# A nanobody against the helical face of a bacterial four-helix bundle

A tyrosine projects from one helix of this target, a bacterial four-helix bundle protein, with aliphatic side chains nearby and charged ones farther out. The binder is a 126-residue nanobody, altered one mutant at a time. All structures and binding outcomes here come from computational prediction rather than measurement.

Target sequence: MPKNQTAKVIGNQLLRCGTSVGANYRASCRAKSPADFIAKMAIVEEECDESIYWMELIAEAGLMNEKRLTDLKNEANEILSMVVASIKTARSRK

Starting nanobody: DVQLVESGGGLVQAGGSLRLSCAASGFTSGLLYDYWGRQAPGKGREWVSGINVPYGGTAYASSVKGRFTISRDNAKNTLYLQMNNLKPEDTALYYCVKAKSFRSPFRYDDGEYAYWGQGTQVTVSS

In silico complex, binder last:
């Protein structure tokens, strides 16, 4: 796959994941029950982890400034940690 | 512009306690989550504790669970971290984040998604 086409594919996937993370986190803020919260946060977890994967592909392909990419990955990993811990806490409090 | 200012850090002996504060210098609305992170010298950033702002749920990293308590004063728009039974490995620069959404690498709206503090140093001596 050509580099320009590869960059477009990876960029589109990262945009999809990033917007899904935001949308589903907003939905968790309006959760009706602990079970509903967990369901929404599980989606956030999956999409956040996938966004990290796409950022790693950007790094391997050399498509973005390394410092900016490192900052974004650090933030994504912090959010992923928060989401994972939030799910664990919510399950233990049933 | 809104800035976050952390305070309450300092030097403390192992087993001691500190309470960190994170205050906003201006108006904030639409927040979804607040959290504390830390960075030890020469190490990567580590998420410590967070709170889902509207739902109120709290979460902790396993390394601090049972020792640290996150709380929020909505009237003052202030985030707190009560740190008890401190250990030398807790030594780090502690920073807070208050966020309205997640940043996207392909959408540059930095001033509209989150606010960041510069951090307060916590040093735990043995």
């Amino acid at each position: 796959m050509p580099k320009n086409q590869t960059a477009k594919v990876i960029g589109n996937q990262l945009l999809r994941c990033g917007t899904s993370v935001g949308a589903n986190y907003r939905a968790s803020c309006r959760a009706k029950s602990p079970a509903d919260f967990i369901a929404k946060m599980a989606i956030v977890e999956e999409e956040c982890d996938e966004s990290i994967y796409w950022m790693e592909l950007i790094a391997e392909a050399g498509l973005m400034n390394e410092k900016r990419l490192t900052d974004l990955k650090n933030e994504a990993n912090e959010i992923l940690s928060m989401v994972v811990a939030s799910i664990k806490t919510a399950r233990s409090r049933k | 512009d809104v800035q976050l200012v952390e305070s309450g850090g300092g030097l403390v002996q192992a087993g001691g306690s500190l309470r960190l504060s994170c205050a906003a210098s201006g108006f904030t609305s639409g927040l979804l989550y607040d959290y504390w992170g830390r960075q030890a010298p020469g190490k990567g950033r580590e998420w410590v504790s967070g709170i889902n702002v509207p739902y109120g749920g709290t979460a902790y990293a396993s390394s601090v669970k049972g020792r640290f308590t996150i709380s929020r004063d909505n009237a003052k728009n202030t985030l707190y971290l009560q740190m008890n039974n401190l250990k030398p490995e807790d030594t780090a620069l502690y920073y807070c984040v208050k966020a309205k959404s997640f940043r996207s690498p392909f959408r540059y709206d930095d001033g509209e998604y989150a606010y960041w503090g510069q951090g307060t140093q916590v040093t735990v001596s043995s």

Numbering runs sequentially along each chain and follows no antibody scheme. Every substitution is in the nanobody, and each mutant is built on and compared with the template, meaning the best design so far. The starting design cannot be placed reliably on the target, so its residues have no contacts we can trust.

## Positions across the three binding loops

We begin with p.Tyr33Lys in CDR1 and p.Asn52Arg in CDR2, replacing an aromatic ring and a small amide. Predicted binding of the target deteriorates. The mutant also lacks a credible pose, so we cannot say whether either long, positively charged side chain meets an unsuitable surface.

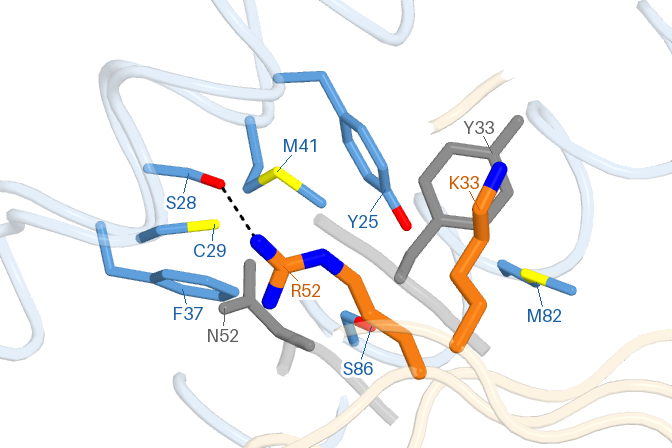
The p.Tyr33Lys and p.Asn52Arg sites with target Tyr25, Cys29, Phe37 and Met82, showing old side chains in gray, new ones in orange and target residues in blue. In every panel, a dashed line is a polar contact in that particular model; the text goes by what most predictions agree on, which may be fewer bonds.

In CDR3, p.Phe102Val and p.Arg103Ile replace two neighbors whose partners are unknown. The short version: likely worse binding. The docking stays uncertain. Both new residues branch at the beta carbon, which may restrict the loop, and a positive charge is lost as well.

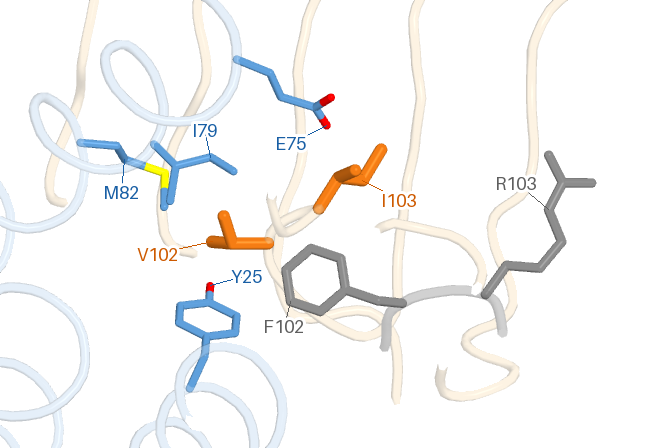
The p.Phe102Val and p.Arg103Ile sites with target Tyr25, Glu75, Ile79 and Met82.

Farther along CDR3, p.Tyr108Trp enlarges an aromatic side chain. The modelled complex appears less stable than the template's. An indole offers more surface for burial, but no dependable arrangement emerges in which it could be buried.

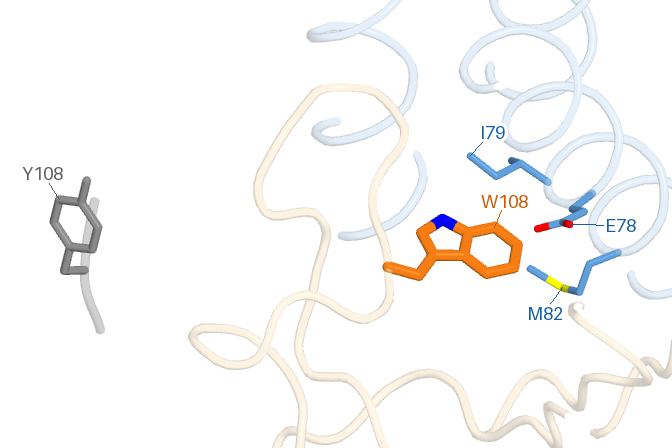
The p.Tyr108Trp site with target Glu78, Ile79 and Met82.

The pair p.Ser104Asp and p.Tyr108Phe adds a negative charge to CDR3 and removes the tyrosine's hydroxyl. Binding is computed to deteriorate. With the orientation unresolved, neither change can be tied to a particular contact.

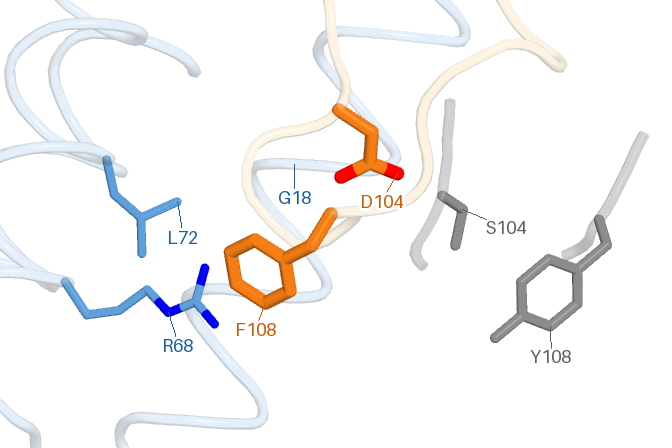
The p.Ser104Asp and p.Tyr108Phe sites with target Gly18, Arg68 and Leu72.

Next, p.Pro105Ser and p.Tyr113Phe alter two CDR3 residues with no established partners. In brief, the prediction is weaker binding, again without a settled pose. Losing proline could make the loop costlier to order, although its effect is not separated from that of the phenylalanine.

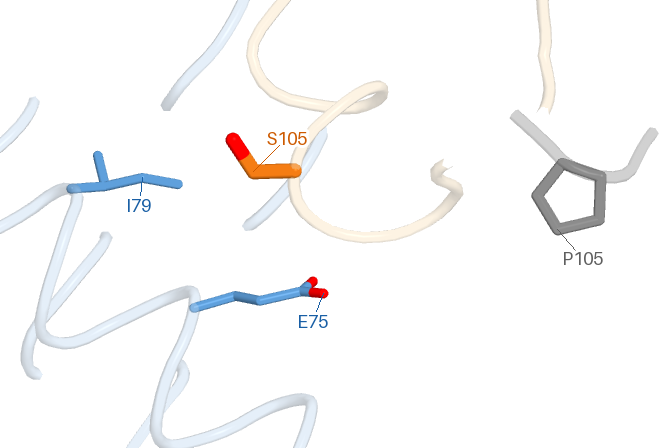
The p.Pro105Ser site with target Glu75 and Ile79.

With p.Tyr35Asp in CDR1 and p.Tyr108Asn in CDR3, two rings give way to short polar groups. The predicted complex looks less stable than the template's. Less surface is available for packing, but the placement is too uncertain to show where that matters.

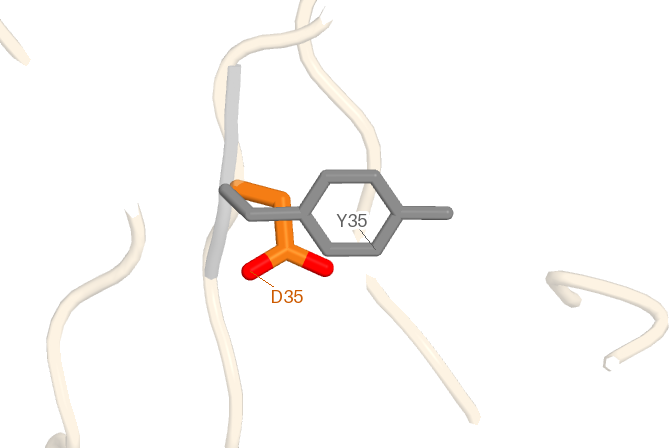
The p.Tyr35Asp site, with no target residue close enough to draw.

On its own, p.Leu32Lys puts a charge in place of a hydrophobic CDR1 side chain. Modelled binding deteriorates, and the nanobody still finds no convincing position. Lysine is costly to strip of water, so this would make sense if the position prefers a nonpolar environment.

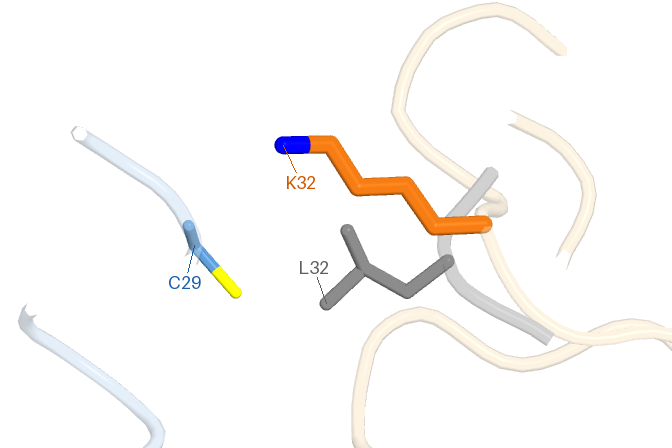
The p.Leu32Lys site with target Cys29.

The combination of p.Tyr55Pro in CDR2 and p.Phe106Ile in CDR3 removes an aromatic ring from each loop. The computed verdict: likely worse binding. Proline also constrains the backbone, but there is no reliable interface in which to distinguish these effects.

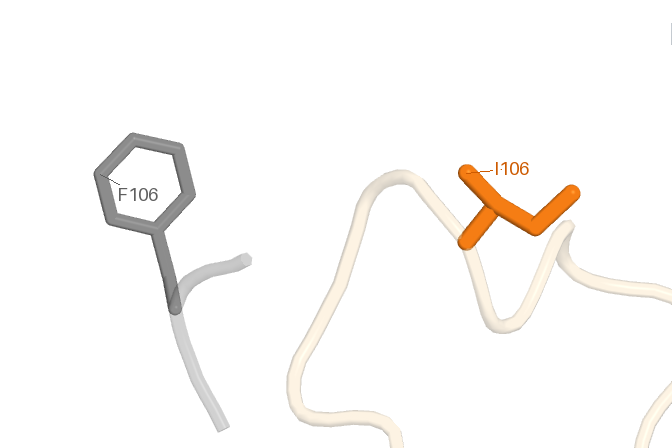
The p.Phe106Ile site, with no target residue close enough to draw.

## Single positions along CDR3

The substitution p.Phe102Asn trades a large hydrophobic group, of unknown contacts, for a small polar one. Carrying it, the complex appears less stable in the prediction than the template does. The pose remains doubtful, though an amide would be a poor choice if this position needs to be buried among hydrocarbons.

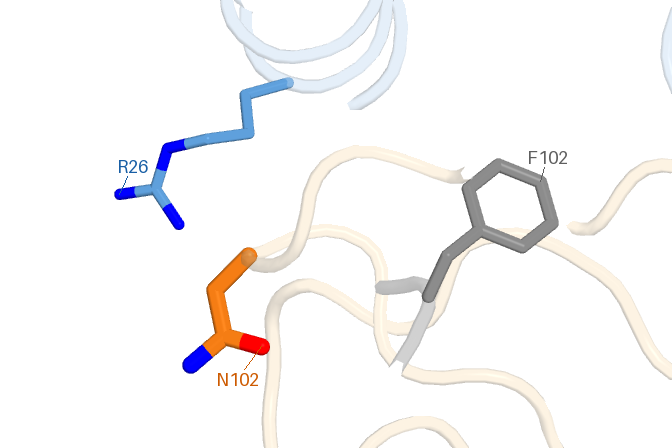
The p.Phe102Asn site with target Arg26.

With p.Tyr108Arg, a flexible cation replaces the phenol ring. Predicted binding remains comparable, and the template is kept. Arginine fares better here than tryptophan did, but without trustworthy contacts the difference is unexplained.

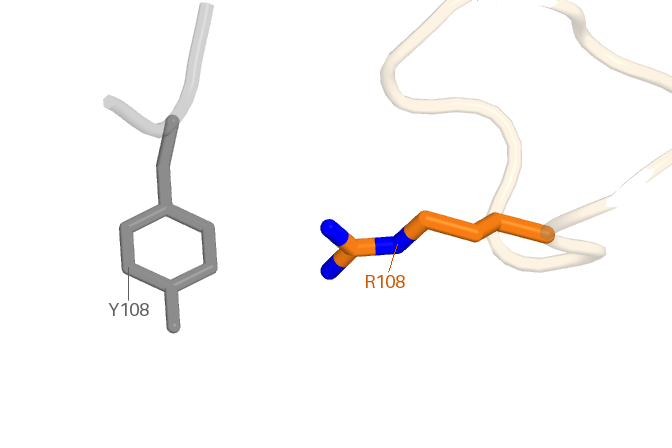
The p.Tyr108Arg site, with no target residue close enough to draw.

Near the end of the loop, p.Tyr113Glu adds an acid to a stretch that already has several. The short version: binding is expected to be worse. Repulsion within the loop is conceivable, but no firm pose is available to support that idea.

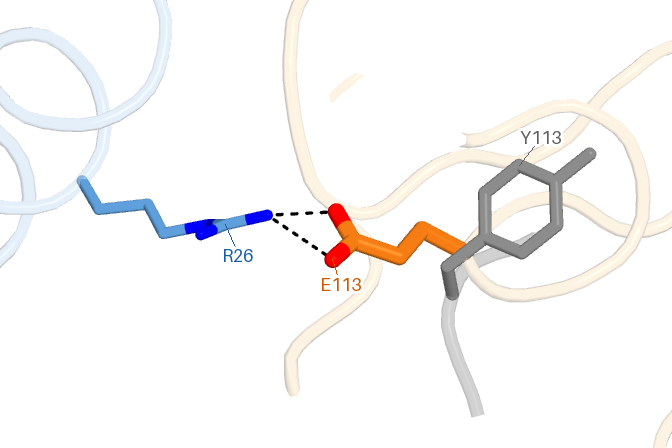
The p.Tyr113Glu site with target Arg26.

The substitution p.Phe102Leu keeps a hydrophobic side chain but makes it smaller and aliphatic; the phenylalanine has no assignable partner. The modelled complex appears more stable than the template's, and this mutant becomes the new template. We now have an interpretable pose, with Leu102 resting against target Val21 and Ile79.

I infer that this spot between helices selects for both shape and hydrophobicity. Phenylalanine may be too broad and asparagine too polar. Valine may be too short, although it was only tried alongside another change.

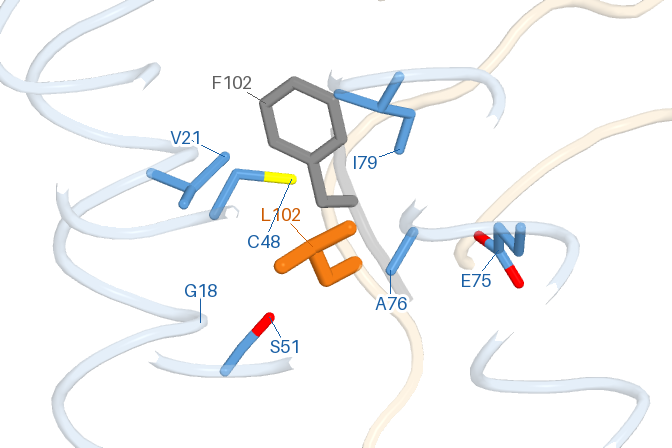
The p.Phe102Leu site with target Gly18, Val21, Cys48, Ala76 and Ile79.

## CDR2 and its neighbors along the helical face

On the Leu102 template, p.Asn52Val and p.Pro105Gln come together. Nanobody Asn52 lies against target Cys29, while Pro105 just grazes target Leu72. Predicted binding deteriorates sharply, and the defined pose is lost. Such modest contacts hardly explain so large a drop. Asparagine and proline both commonly support turns, so disturbed loop geometry at either site is a plausible cause.

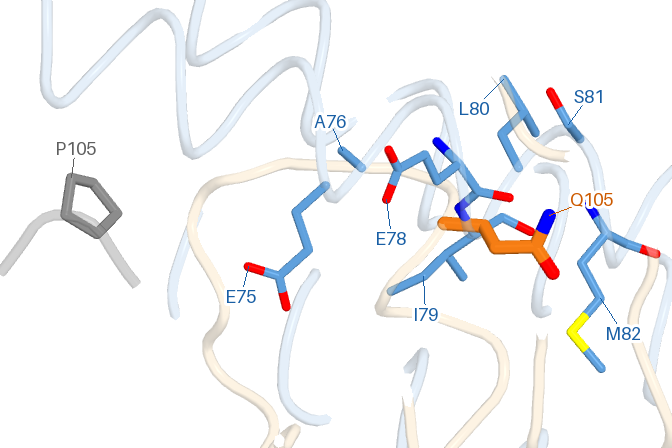
The p.Pro105Gln site, overlaid on the template's pose, with target Glu75, Ala76, Glu78 and Ile79.

Another pair is p.Tyr33Ile with p.Thr58Pro. In the template, nanobody Tyr33 packs against target Tyr25 and Met82, and Thr58 makes only glancing contact with target Thr89. The short version: likely much better binding, so both substitutions are carried forward.

The nanobody shifts on the target. Ile33 keeps the contact with target Tyr25 and meets Ile79 instead of Met82, while Pro58 brushes target Thr89 and Arg93. Nanobody Tyr55 gains packing against the target's Lys32, Ser33 and Pro34. In exchange, nanobody Leu32 loses its backbone hydrogen bond to target Tyr25, and Phe106 leaves target Leu14.

A compact hydrophobe at 33 may let the nanobody seat itself better than a bulky tyrosine or charged lysine does, and proline may stiffen CDR2 in a useful shape. Neither substitution is tested alone, so the credit belongs to the pair.

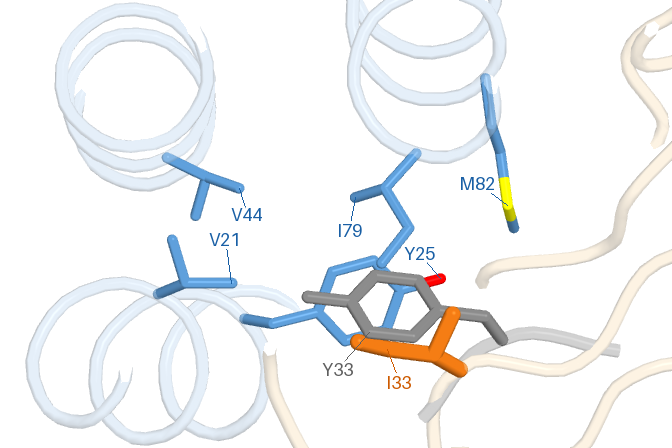
The p.Tyr33Ile site with target Val21, Tyr25, Val44, Ile79 and Met82.

From this template, which carries Ile33, Pro58 and Leu102, we take p.Asp34Leu and p.Gly57Asn. Nanobody Asp34 is at the edge of contact with target Met82, and the backbone of Gly57 hydrogen-bonds to target Arg93. The computed complex appears far less stable than the template's and no longer has a reliable pose. A side chain at 57 could crowd the target or bend the turn away from its arginine partner. Leucine at 34 could equally disturb CDR1.

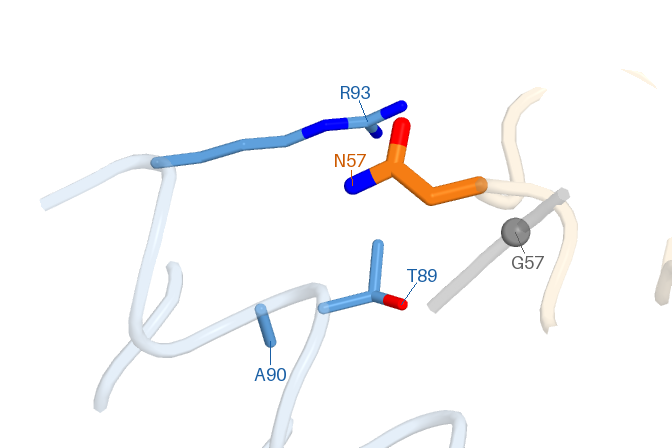
The p.Gly57Asn site, overlaid on the template's pose, with target Thr89, Ala90 and Arg93.

## The hydrophobic groove

The substitutions p.Leu102Tyr and p.Phe106Val enlarge one CDR3 side chain and shrink another. In the shifted pose, Leu102 sits against target Val21, Cys48 and Ala76, and Phe106 covers target Gly11, Ile58 and Met64. Binding is predicted to deteriorate greatly.

Tyr102 only skims target Gly18, and Val106 retains faint contact with Gly11 and Met64. Over in CDR1, Leu32 loses its packing against target Tyr25, Arg26 and Cys29. Tyrosine probably cannot fit where leucine does, consistent with the phenylalanine result, while valine seems too short to replace the ring at 106. Either could unseat the wider interface.

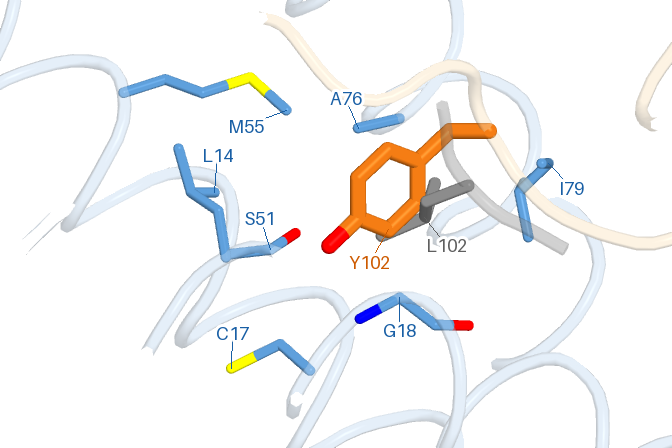
The p.Leu102Tyr site with target Leu14, Cys17, Gly18, Ser51, Ala76 and Ile79.

## Polar contacts on the C-terminal helix

Histidine enters at two positions with p.Tyr35His and p.Gly57His. Nanobody Tyr35 hydrogen-bonds to target Glu78 and packs against both it and Met82, while Gly57 makes its backbone bond to target Arg93. The prediction in short: much worse binding, with no dependable pose remaining.

Histidine is shorter than tyrosine and may not reach the glutamate. At 57, it adds bulk where there was no side chain. Both mutants that replace this glycine fare badly, which is suggestive, but each carries a second substitution.

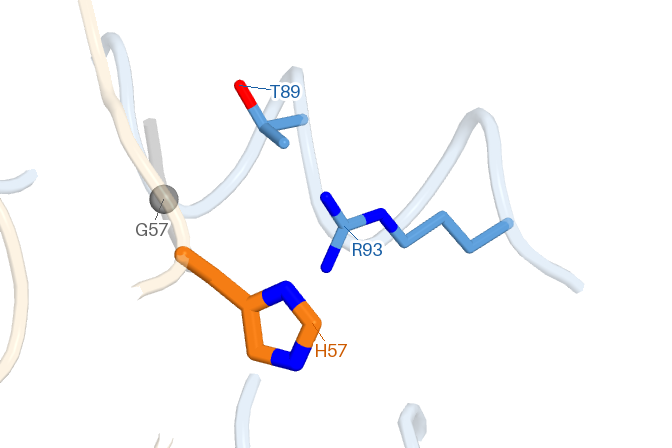
The p.Gly57His site, overlaid on the template's pose, with target Thr89 and Arg93.

## What the target asks of a binder

The best design carries p.Tyr33Ile, p.Thr58Pro and p.Phe102Leu. Its predicted binding is far better than that of the start, although confidence in the modelled interface is only moderate.

Final nanobody: DVQLVESGGGLVQAGGSLRLSCAASGFTSGLLIDYWGRQAPGKGREWVSGINVPYGGPAYASSVKGRFTISRDNAKNTLYLQMNNLKPEDTALYYCVKAKSLRSPFRYDDGEYAYWGQGTQVTVSS

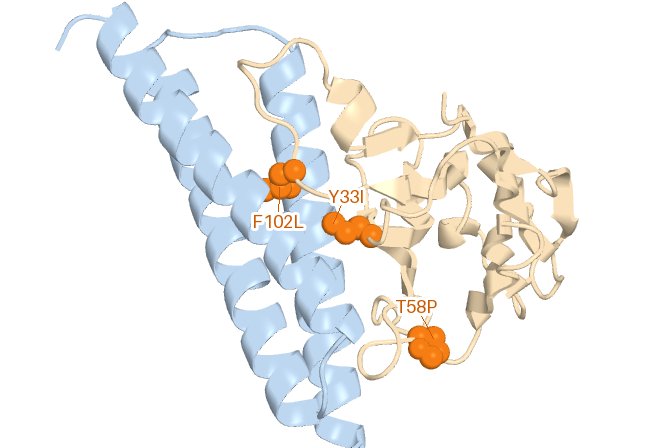
The whole final complex, with the target in pale blue, the nanobody in pale orange and the side chains that differ from the start as orange spheres.

The predictions favor a medium-sized aliphatic residue at nanobody position 102, against target Val21, Cys48 and Ala76. Leucine there is the only gain traced to a single substitution. Beside it, Pro105 and the broad ring of Phe106 cover the hydrophobic surface around target Leu14, Ile58 and Met64.

Around target Tyr25, the favored arrangement is nonpolar packing from Leu32 and Ile33, the latter introduced together with Pro58. In CDR2, Asn52 hydrogen-bonds to target Ser28, Tyr55 lies across the target loop leading to Phe37, and a glycine-containing turn offers its backbone to target Ser86 and Arg93.

The target's charged residues have complementary partners in the model. Its Glu78 takes hydrogen bonds from nanobody Tyr35 and Tyr95 and a salt bridge from framework Arg45, with Trp47 packing alongside. Target Glu75 pairs with Arg103 and target Arg68 with Asp110, though Arg103 also comes close to the like charge of Arg68. Most of these contacts are not tested individually.

The predictions argue against aromatic or polar residues at 102 and against lysine at 32. More tentatively, because the evidence comes from paired substitutions, they favor keeping the rings at 35 and 106, the asparagine at 52, the proline at 105 and the glycine at 57.